Engineer: The target is a protein from an unclassified Acidobacteriota bacterium, annotated as containing a co-chaperone DjlA N-terminal domain. Its sequence, possibly just one domain, is: MDEALLALLIGAMNANDHVSPEEGARAHNIIWSMRRFRRKSGETVERLIERMRQLIEEHGPERAVAAAARALPARLRKSAFAVAADLVLTDGRLEGSERRYLIALGHGLTLDSKIINGILEVMRVKNAI

The starting binder is a nanobody: DVQLQESGGGLVQAGGSLRLSCAASGSISSFYSVGWWRQAPGKEREFVARIYGGGNIRLADSVKGRFTISIDSAENTLALQMNRLKPEDTAVYYCFATSRRTYWGQGTQVTVSS

Computed backbone of the complex, before any changes:
Amino acid sequence: MDEALLALLIGAMNANDHVSPEEGARAHNIIWSMRRFRRKSGETVERLIERMRQLIEEHGPERAVAAAARALPARLRKSAFAVAADLVLTDGRLEGSERRYLIALGHGLTLDSKIINGILEVMRVKNAI
Amino acid sequence: DVQLQESGGGLVQAGGSLRLSCAASGSISSFYSVGWWRQAPGKEREFVARIYGGGNIRLADSVKGRFTISIDSAENTLALQMNRLKPEDTAVYYCFATSRRTYWGQGTQVTVSS
């Protein structure tokens, strides 16, 4: 469960066409604010992060993300998509590899297009400020 | 490729201090995050410290209050100030920098004698 969520988030960071310290700041805030990780030791979370990065580097993001999406319980799939979208939607634009990543993720999570579009619109609105 | 090189390791008595540095071939402040892991003989690698872009810091519980992580933008280096060292801090310390992939240094030995 935690592995699947982290793999999806790391895949989102990997999909970013532009690496910047601002995106590092967002990654920190998203990962360390999640309820699932607040009760774990920081060392435990860091070990999970490193393990998931190694798997993505070895196997490629597409395969790792597809496996994580299949492993995720149905009740968490909307939340996982929302968190991934928040991470990649830096300025409300959805272009390039970030767009391809989110489209592939939405398909892998079998989300209804109305749900996908609704979540993306909320993130666009939130990030405009 | 980004190259990372650690320096500042050595032998120190318990209670002493060391300052590790990590030089990068690219800009140290352009990554998602940078930090340190360590590995004692016969043990798995252990997280020590990470600085995220924007300045947020994570430290392992075992080093809080004793270790400080910082970036020197002028020197383009990552530093780890280690105070009140204990024998259990003995390890090879590895610098890392994370972007789409993680880059690792070759490591520097820190030995803390009792």

Where does it sit?

Analyst: On a mostly helical surface spanning the target's Met13 to Trp32, including a loop from Asn16 to Ser20, and Gly42 to Glu57. Numbering runs sequentially along each chain, not by an antibody scheme. All structures and effects on binding here are computed predictions, not laboratory measurements.

Engineer: What do S30W and Y32E do in CDR1?

Analyst: The design ranks far worse, with no reliable placement on the target. The binder's Ser30 only grazes the target, but Tyr32 lies against the target's Met13, Val19, Glu23 and Gly24 and hydrogen-bonds to the Met13 backbone. Glutamate would bring a negative charge near Glu23, though the bulky tryptophan could also be responsible.

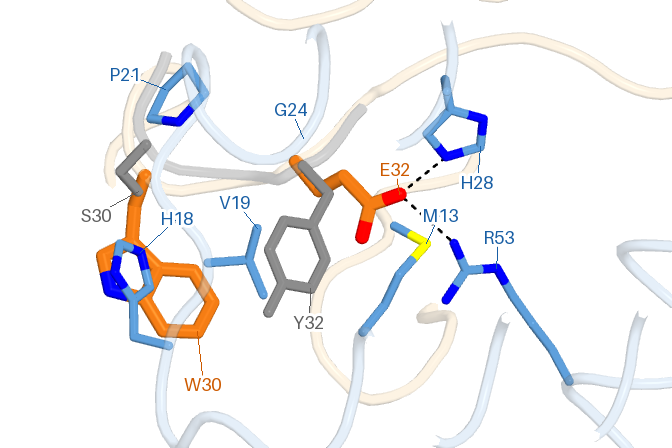
Y32E and S30W near the target's Met13, Val19 and Gly24, with old side chains gray, new ones orange and target residues blue. Each close-up shows one of several predicted models, with close polar atoms joined by dashes; the description keeps to bonds found in a majority of the models.

Engineer: What about R50S with R100S?

Analyst: This also ranks far worse than the start, and the pose becomes uncertain. In CDR2, Arg50 makes a salt bridge with the target's Glu46. In CDR3, Arg100 rests against the target's Asn14 and hydrogen-bonds to Asn14 and Asn16. Serine has neither the charge nor the reach, so either loss could matter.

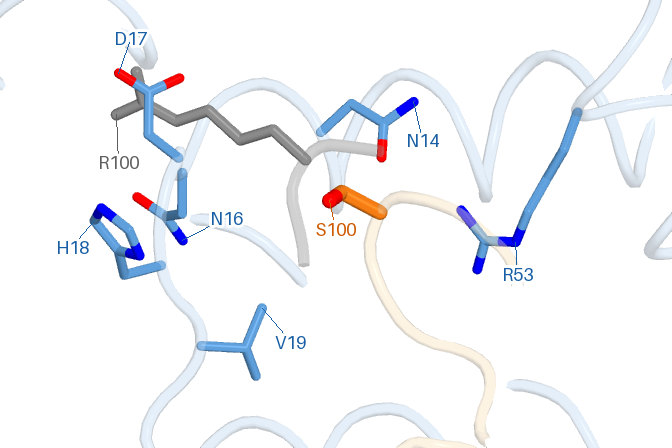
R100S beside the target's Asn14, Asn16 and Asp17.

Engineer: And Y52L together with R100K?

Analyst: Far worse again in the ranking, without a dependable pose. The binder's Tyr52, in CDR2, covers the target's Gly24 and His28 and hydrogen-bonds to its Trp32. Leucine gives up both ring and hydroxyl, whereas lysine keeps position 100 long and positive. That makes leucine the likelier cause, as an inference.

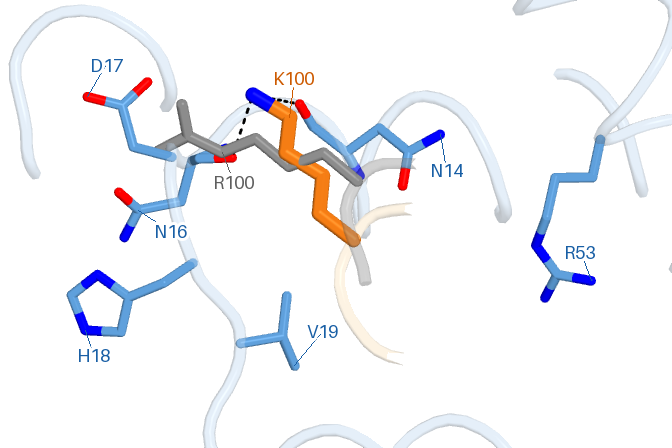
R100K with the target's Asn14, Asn16 and Val19.

Engineer: How do Y52S and N56L fare?

Analyst: They rank far worse, and no trustworthy complex emerges. Both original CDR2 residues touch the target's His28. Serine would leave much of the tyrosine's space empty, and leucine would put a nonpolar group beside the histidine. Their effects cannot be separated.

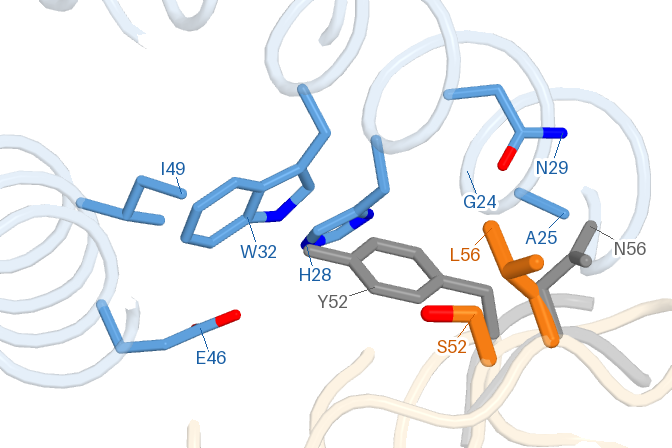
Y52S and N56L around the target's Gly24, His28 and Trp32.

Engineer: What happens with Y32L and R58K?

Analyst: The pair ranks far worse, leaving the binder's position unresolved. Leucine cannot supply Tyr32's hydrogen bond to the target's Met13 backbone. In CDR2, Arg58 lies against the target's Trp32, and lysine lacks the flat guanidinium group that suits an aromatic ring. Either could contribute.

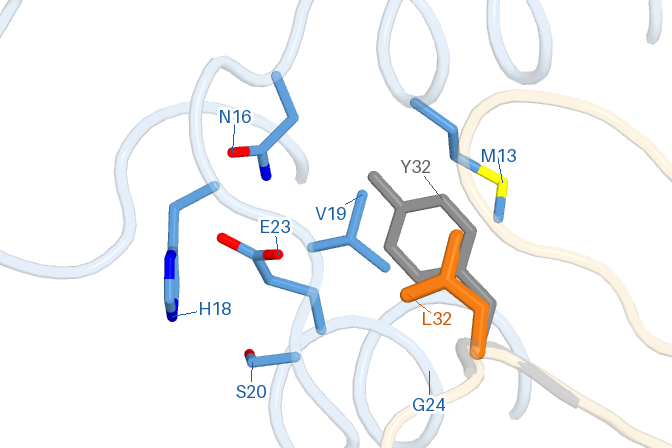
Y32L, overlaid on the earlier design's pose, near the target's Met13, Val19 and Glu23.

Engineer: Take S99T and T102V, both in CDR3.

Analyst: Modest as they look, they rank far worse, with no convincing pose. Ser99 touches the target's Val19, and its backbone hydrogen-bonds to the target's Arg53. Thr102 hydrogen-bonds to Arg53 and, through its backbone, to the target's Glu57. Valine removes a hydroxyl, while a branch at 99 might crowd the loop.

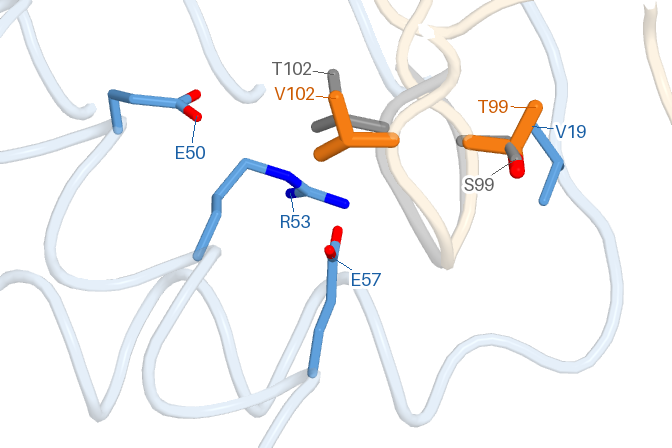
T102V and S99T, overlaid on the earlier design's pose, with the target's Val19, Arg53 and Glu57.

Engineer: How about S99Y with R101K?

Analyst: That ranks far worse too, and its placement is unreliable. Tyrosine may be too large for the binder's position 99, between the target's Val19 and Arg53. Lysine could also alter the contact that Arg101 makes with the target's Glu57. The starting design is still the best design so far.

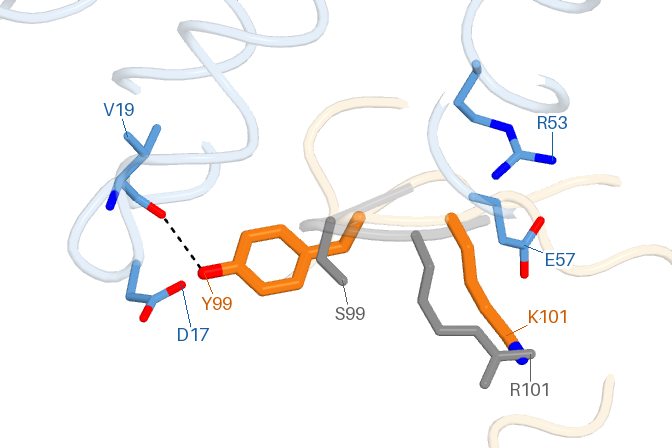
S99Y and R101K near the target's Val19, Arg53 and Glu57.

Engineer: What comes of Y52W and T98E?

Analyst: This ranks better and becomes the best design so far. The binder's Trp52 still covers the target's Gly24 and His28, although the hydrogen bond to the target's Trp32 goes. In CDR3, Glu98 keeps threonine's contact with the target's Arg53 and adds a salt bridge. A broader ring and a complementary charge are both plausible gains, and both carry forward.

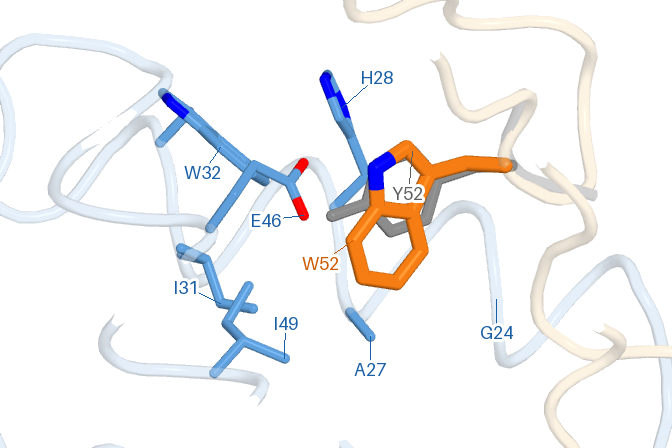
Y52W among the target's Gly24, His28, Trp32 and Ile49.

Engineer: On that design, what do F31L and Y32N do?

Analyst: They rank far worse, and the pose can no longer be trusted. The binder's Phe31 only brushes the target's Val19, Ser20 and Pro21. Asparagine at 32 is probably too short to reproduce tyrosine's packing and its bond to the target's Met13, though a structural role for Phe31 remains possible.

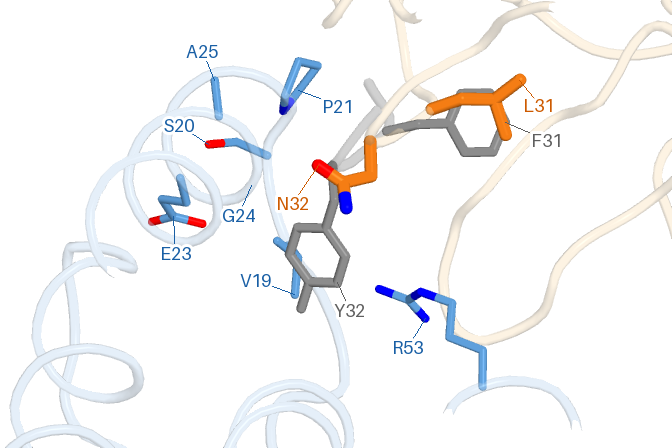
Y32N and F31L beside the target's Val19, Pro21 and Gly24.

Engineer: And S33G with R100K?

Analyst: The result ranks better, so both substitutions join the best design so far. Lys100 keeps its backbone hydrogen bond to the target's Asn14, trades contact with Val19 for Asp17, and bonds to the Asn16 backbone. The binder's Trp52 also gains a hydrogen bond to the target's Glu46. CDR1 position 33 has no consistent contact before or after, so any effect of glycine is presumably indirect. Lysine's acceptance here points further toward Y52L as the earlier problem.

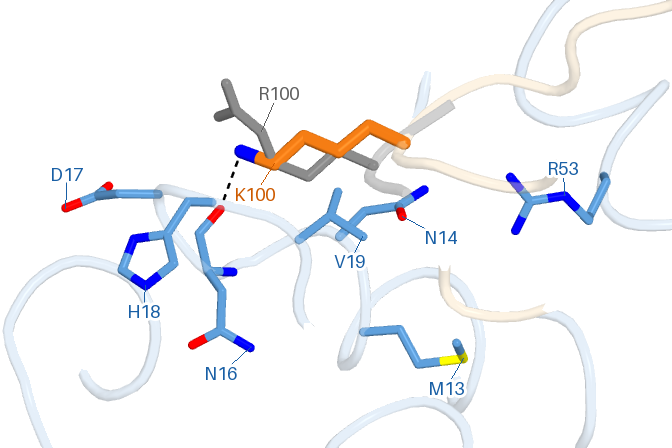
R100K next to the target's Asn14, Asn16, Asp17 and Val19.

Engineer: What is the effect of W52Y and R58N?

Analyst: They rank far worse than the best design so far. Tyr52 hydrogen-bonds to the target's Trp32 and Glu46 but loses tryptophan's packing against Gly24, Trp32 and Ile49. Asn58 gives up the target's His28 for Gly42 and Glu46, and the backbone bond from the binder's Gly53 to the target's Ala25 disappears. The new hydrogen bonds apparently cannot make up for the lost contacts.

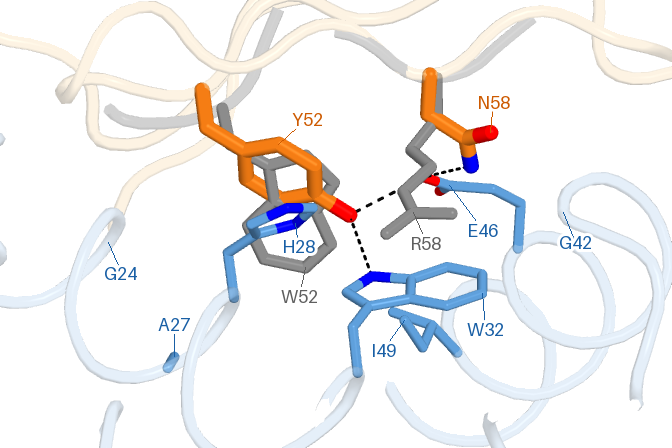
W52Y and R58N with the target's His28, Trp32, Glu46 and Ile49.

Engineer: What about E98P and T102M?

Analyst: That ranks worse, and the binder shifts. Pro98 loses the salt bridge and hardly reaches the target's Arg53. Met102 leans on the target's Glu50, abandoning hydrogen bonds to Arg53 and Glu57. CDR1 picks up new contacts, but its Tyr32 loses the target's Met13 and Val19. These CDR3 polar links may help hold the whole pose.

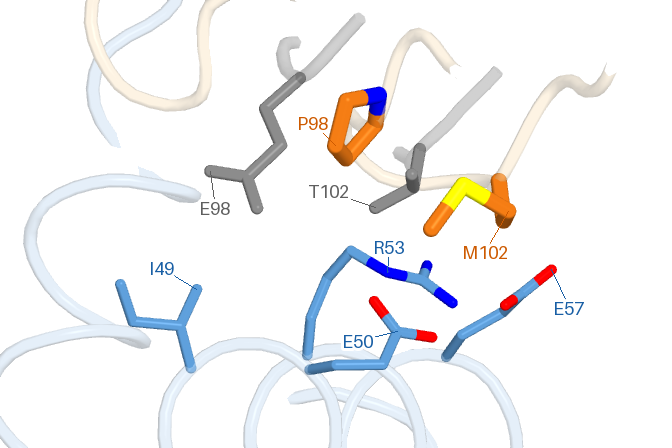
T102M and E98P near the target's Glu50, Arg53 and Glu57.

Engineer: How does G53S with R58Y compare?

Analyst: It ranks about the same and is not kept. Tyr58 preserves arginine's contacts with the target's His28 and Trp32 and extends to Gly42 and Glu46. Ser53, however, loses glycine's backbone bond to the target's Ala25, and the binder's Trp52 leaves the target's Gly24 while reaching Met13 and Ala27. Gains and losses may cancel.

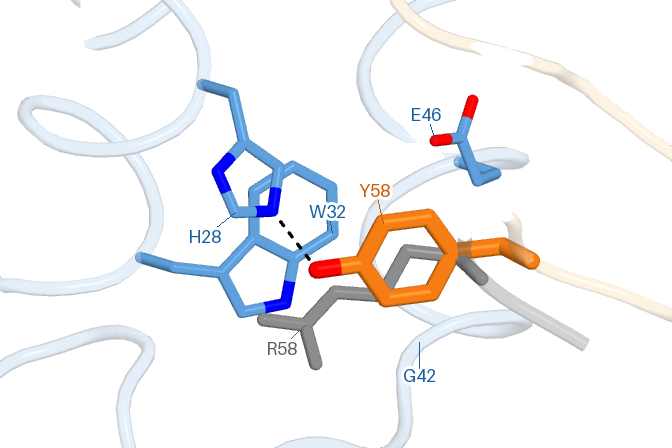
R58Y beside the target's His28, Trp32, Gly42 and Glu46.

Engineer: And Y32R with R58N?

Analyst: The ranking is essentially level, so the best design so far stands. Arg32 reproduces tyrosine's packing and its bond to the target's Met13 backbone, adding a hydrogen bond to Asn14 and a salt bridge with Glu23. Asn58 again trades the target's His28 for Glu46. Meanwhile the binder's Lys100 loses the target's Asn14, and Ser99 its bond to Arg53. Position 32 seems to accept a long hydrogen-bond donor without a ring.

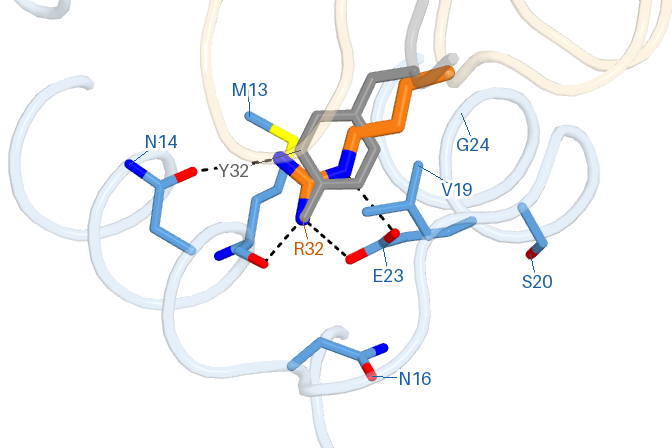
Y32R among the target's Met13, Asn14, Val19 and Glu23.

Engineer: What do W52Y and E98L give?

Analyst: A design that ranks far worse and has no credible pose. Tyrosine shrinks the ring that reaches across the target's Gly24, His28, Trp32 and Ile49, and leucine cannot form a salt bridge with the target's Arg53. This supports the value of the Trp52 and Glu98 pair without dividing the credit.

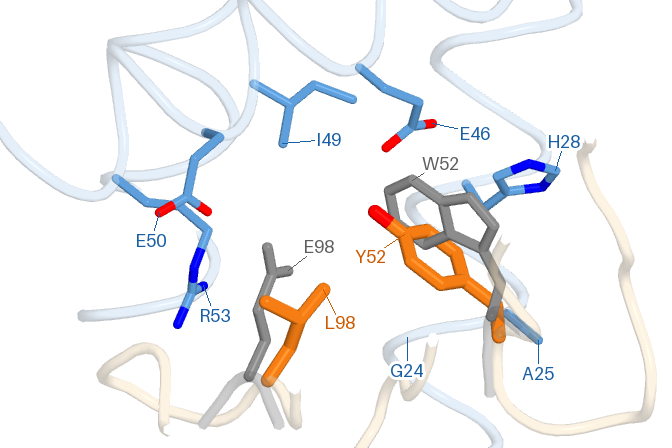
W52Y and E98L with the target's His28, Ile49 and Arg53.

Engineer: How about R50K with R58N?

Analyst: This ranks better and is now the best design so far. Lys50 retains the packing and salt bridge with the target's Glu46. Asn58 leaves the target's His28 and Trp32 to touch Gly42 and hydrogen-bond to Glu46. The binder's framework Asp61 regains a backbone bond to the target's Glu43, although Glu98 now sits near the like-charged Glu46. Lysine and asparagine may fit well together around that glutamate; given its mixed history, R58N cannot take the credit alone.

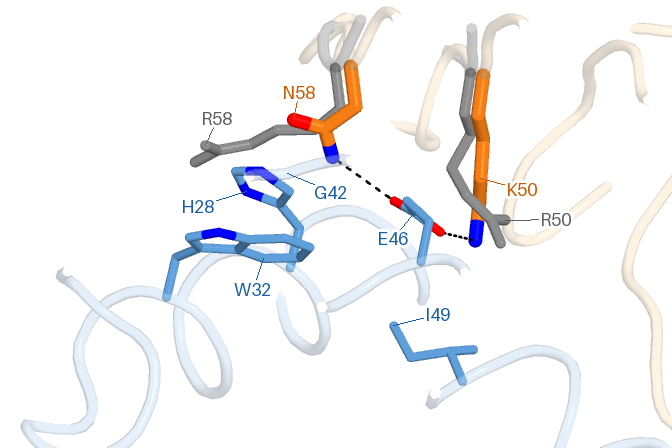
R58N and R50K around the target's Trp32, Gly42 and Glu46.

Engineer: What happens with E98Y and K100H?

Analyst: They rank far worse, with the pose left in doubt. Tyrosine removes the binder's charge near the target's Glu46 and Glu50, but also its salt bridge to Arg53. Histidine is shorter than lysine and mostly neutral, so it may miss the target's Asn16 backbone. Neither is kept.

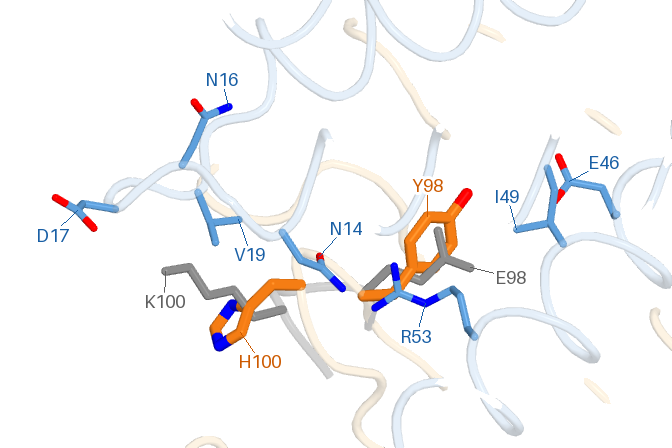
K100H and E98Y, overlaid on the earlier design's pose, near the target's Asn14, Asn16 and Arg53.

Engineer: Which design is best overall?

Analyst: The one carrying S33G, R50K, Y52W, R58N, T98E and R100K. It ranks far better than the start, and its predicted interface is confident. Its sequence is: DVQLQESGGGLVQAGGSLRLSCAASGSISSFYGVGWWRQAPGKEREFVAKIWGGGNINLADSVKGRFTISIDSAENTLALQMNRLKPEDTAVYYCFAESKRTYWGQGTQVTVSS

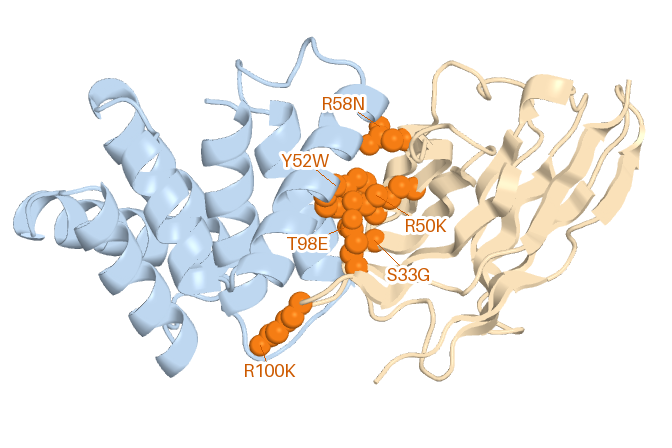
The whole final complex, with the target pale blue, the binder pale orange and side chains that differ from the start as orange spheres.

Engineer: So what does this target want from a binder?

Analyst: The predictions favor a long hydrogen-bond donor at binder position 32, tyrosine or possibly arginine, lying across the target's Val19, Glu23 and Gly24 and reaching the Met13 backbone. In CDR2 they favor tryptophan at 52, spread over the target's Gly24, His28, Trp32 and Ile49, with Gly53 allowing a backbone bond to Ala25. The target's Glu46 suits a positive residue at 50 and a polar partner at 58, best seen as lysine with asparagine.

In CDR3 they favor glutamate at 98 facing the target's Arg53, a small serine at 99, a long basic residue at 100 by the target's Asn14 and Asn16, and threonine at 102 bonding to Arg53 and Glu57. The framework adds contacts along the target's Glu43 to Glu50, though no step tests those binder residues.

The predictions disfavor shorter or acidic residues at 32, smaller ones at 52, loss of charge at 50, 98 or 100, extra bulk at 99 and nonpolar replacements at 102. Since every step pairs substitutions, each of these preferences is an inference.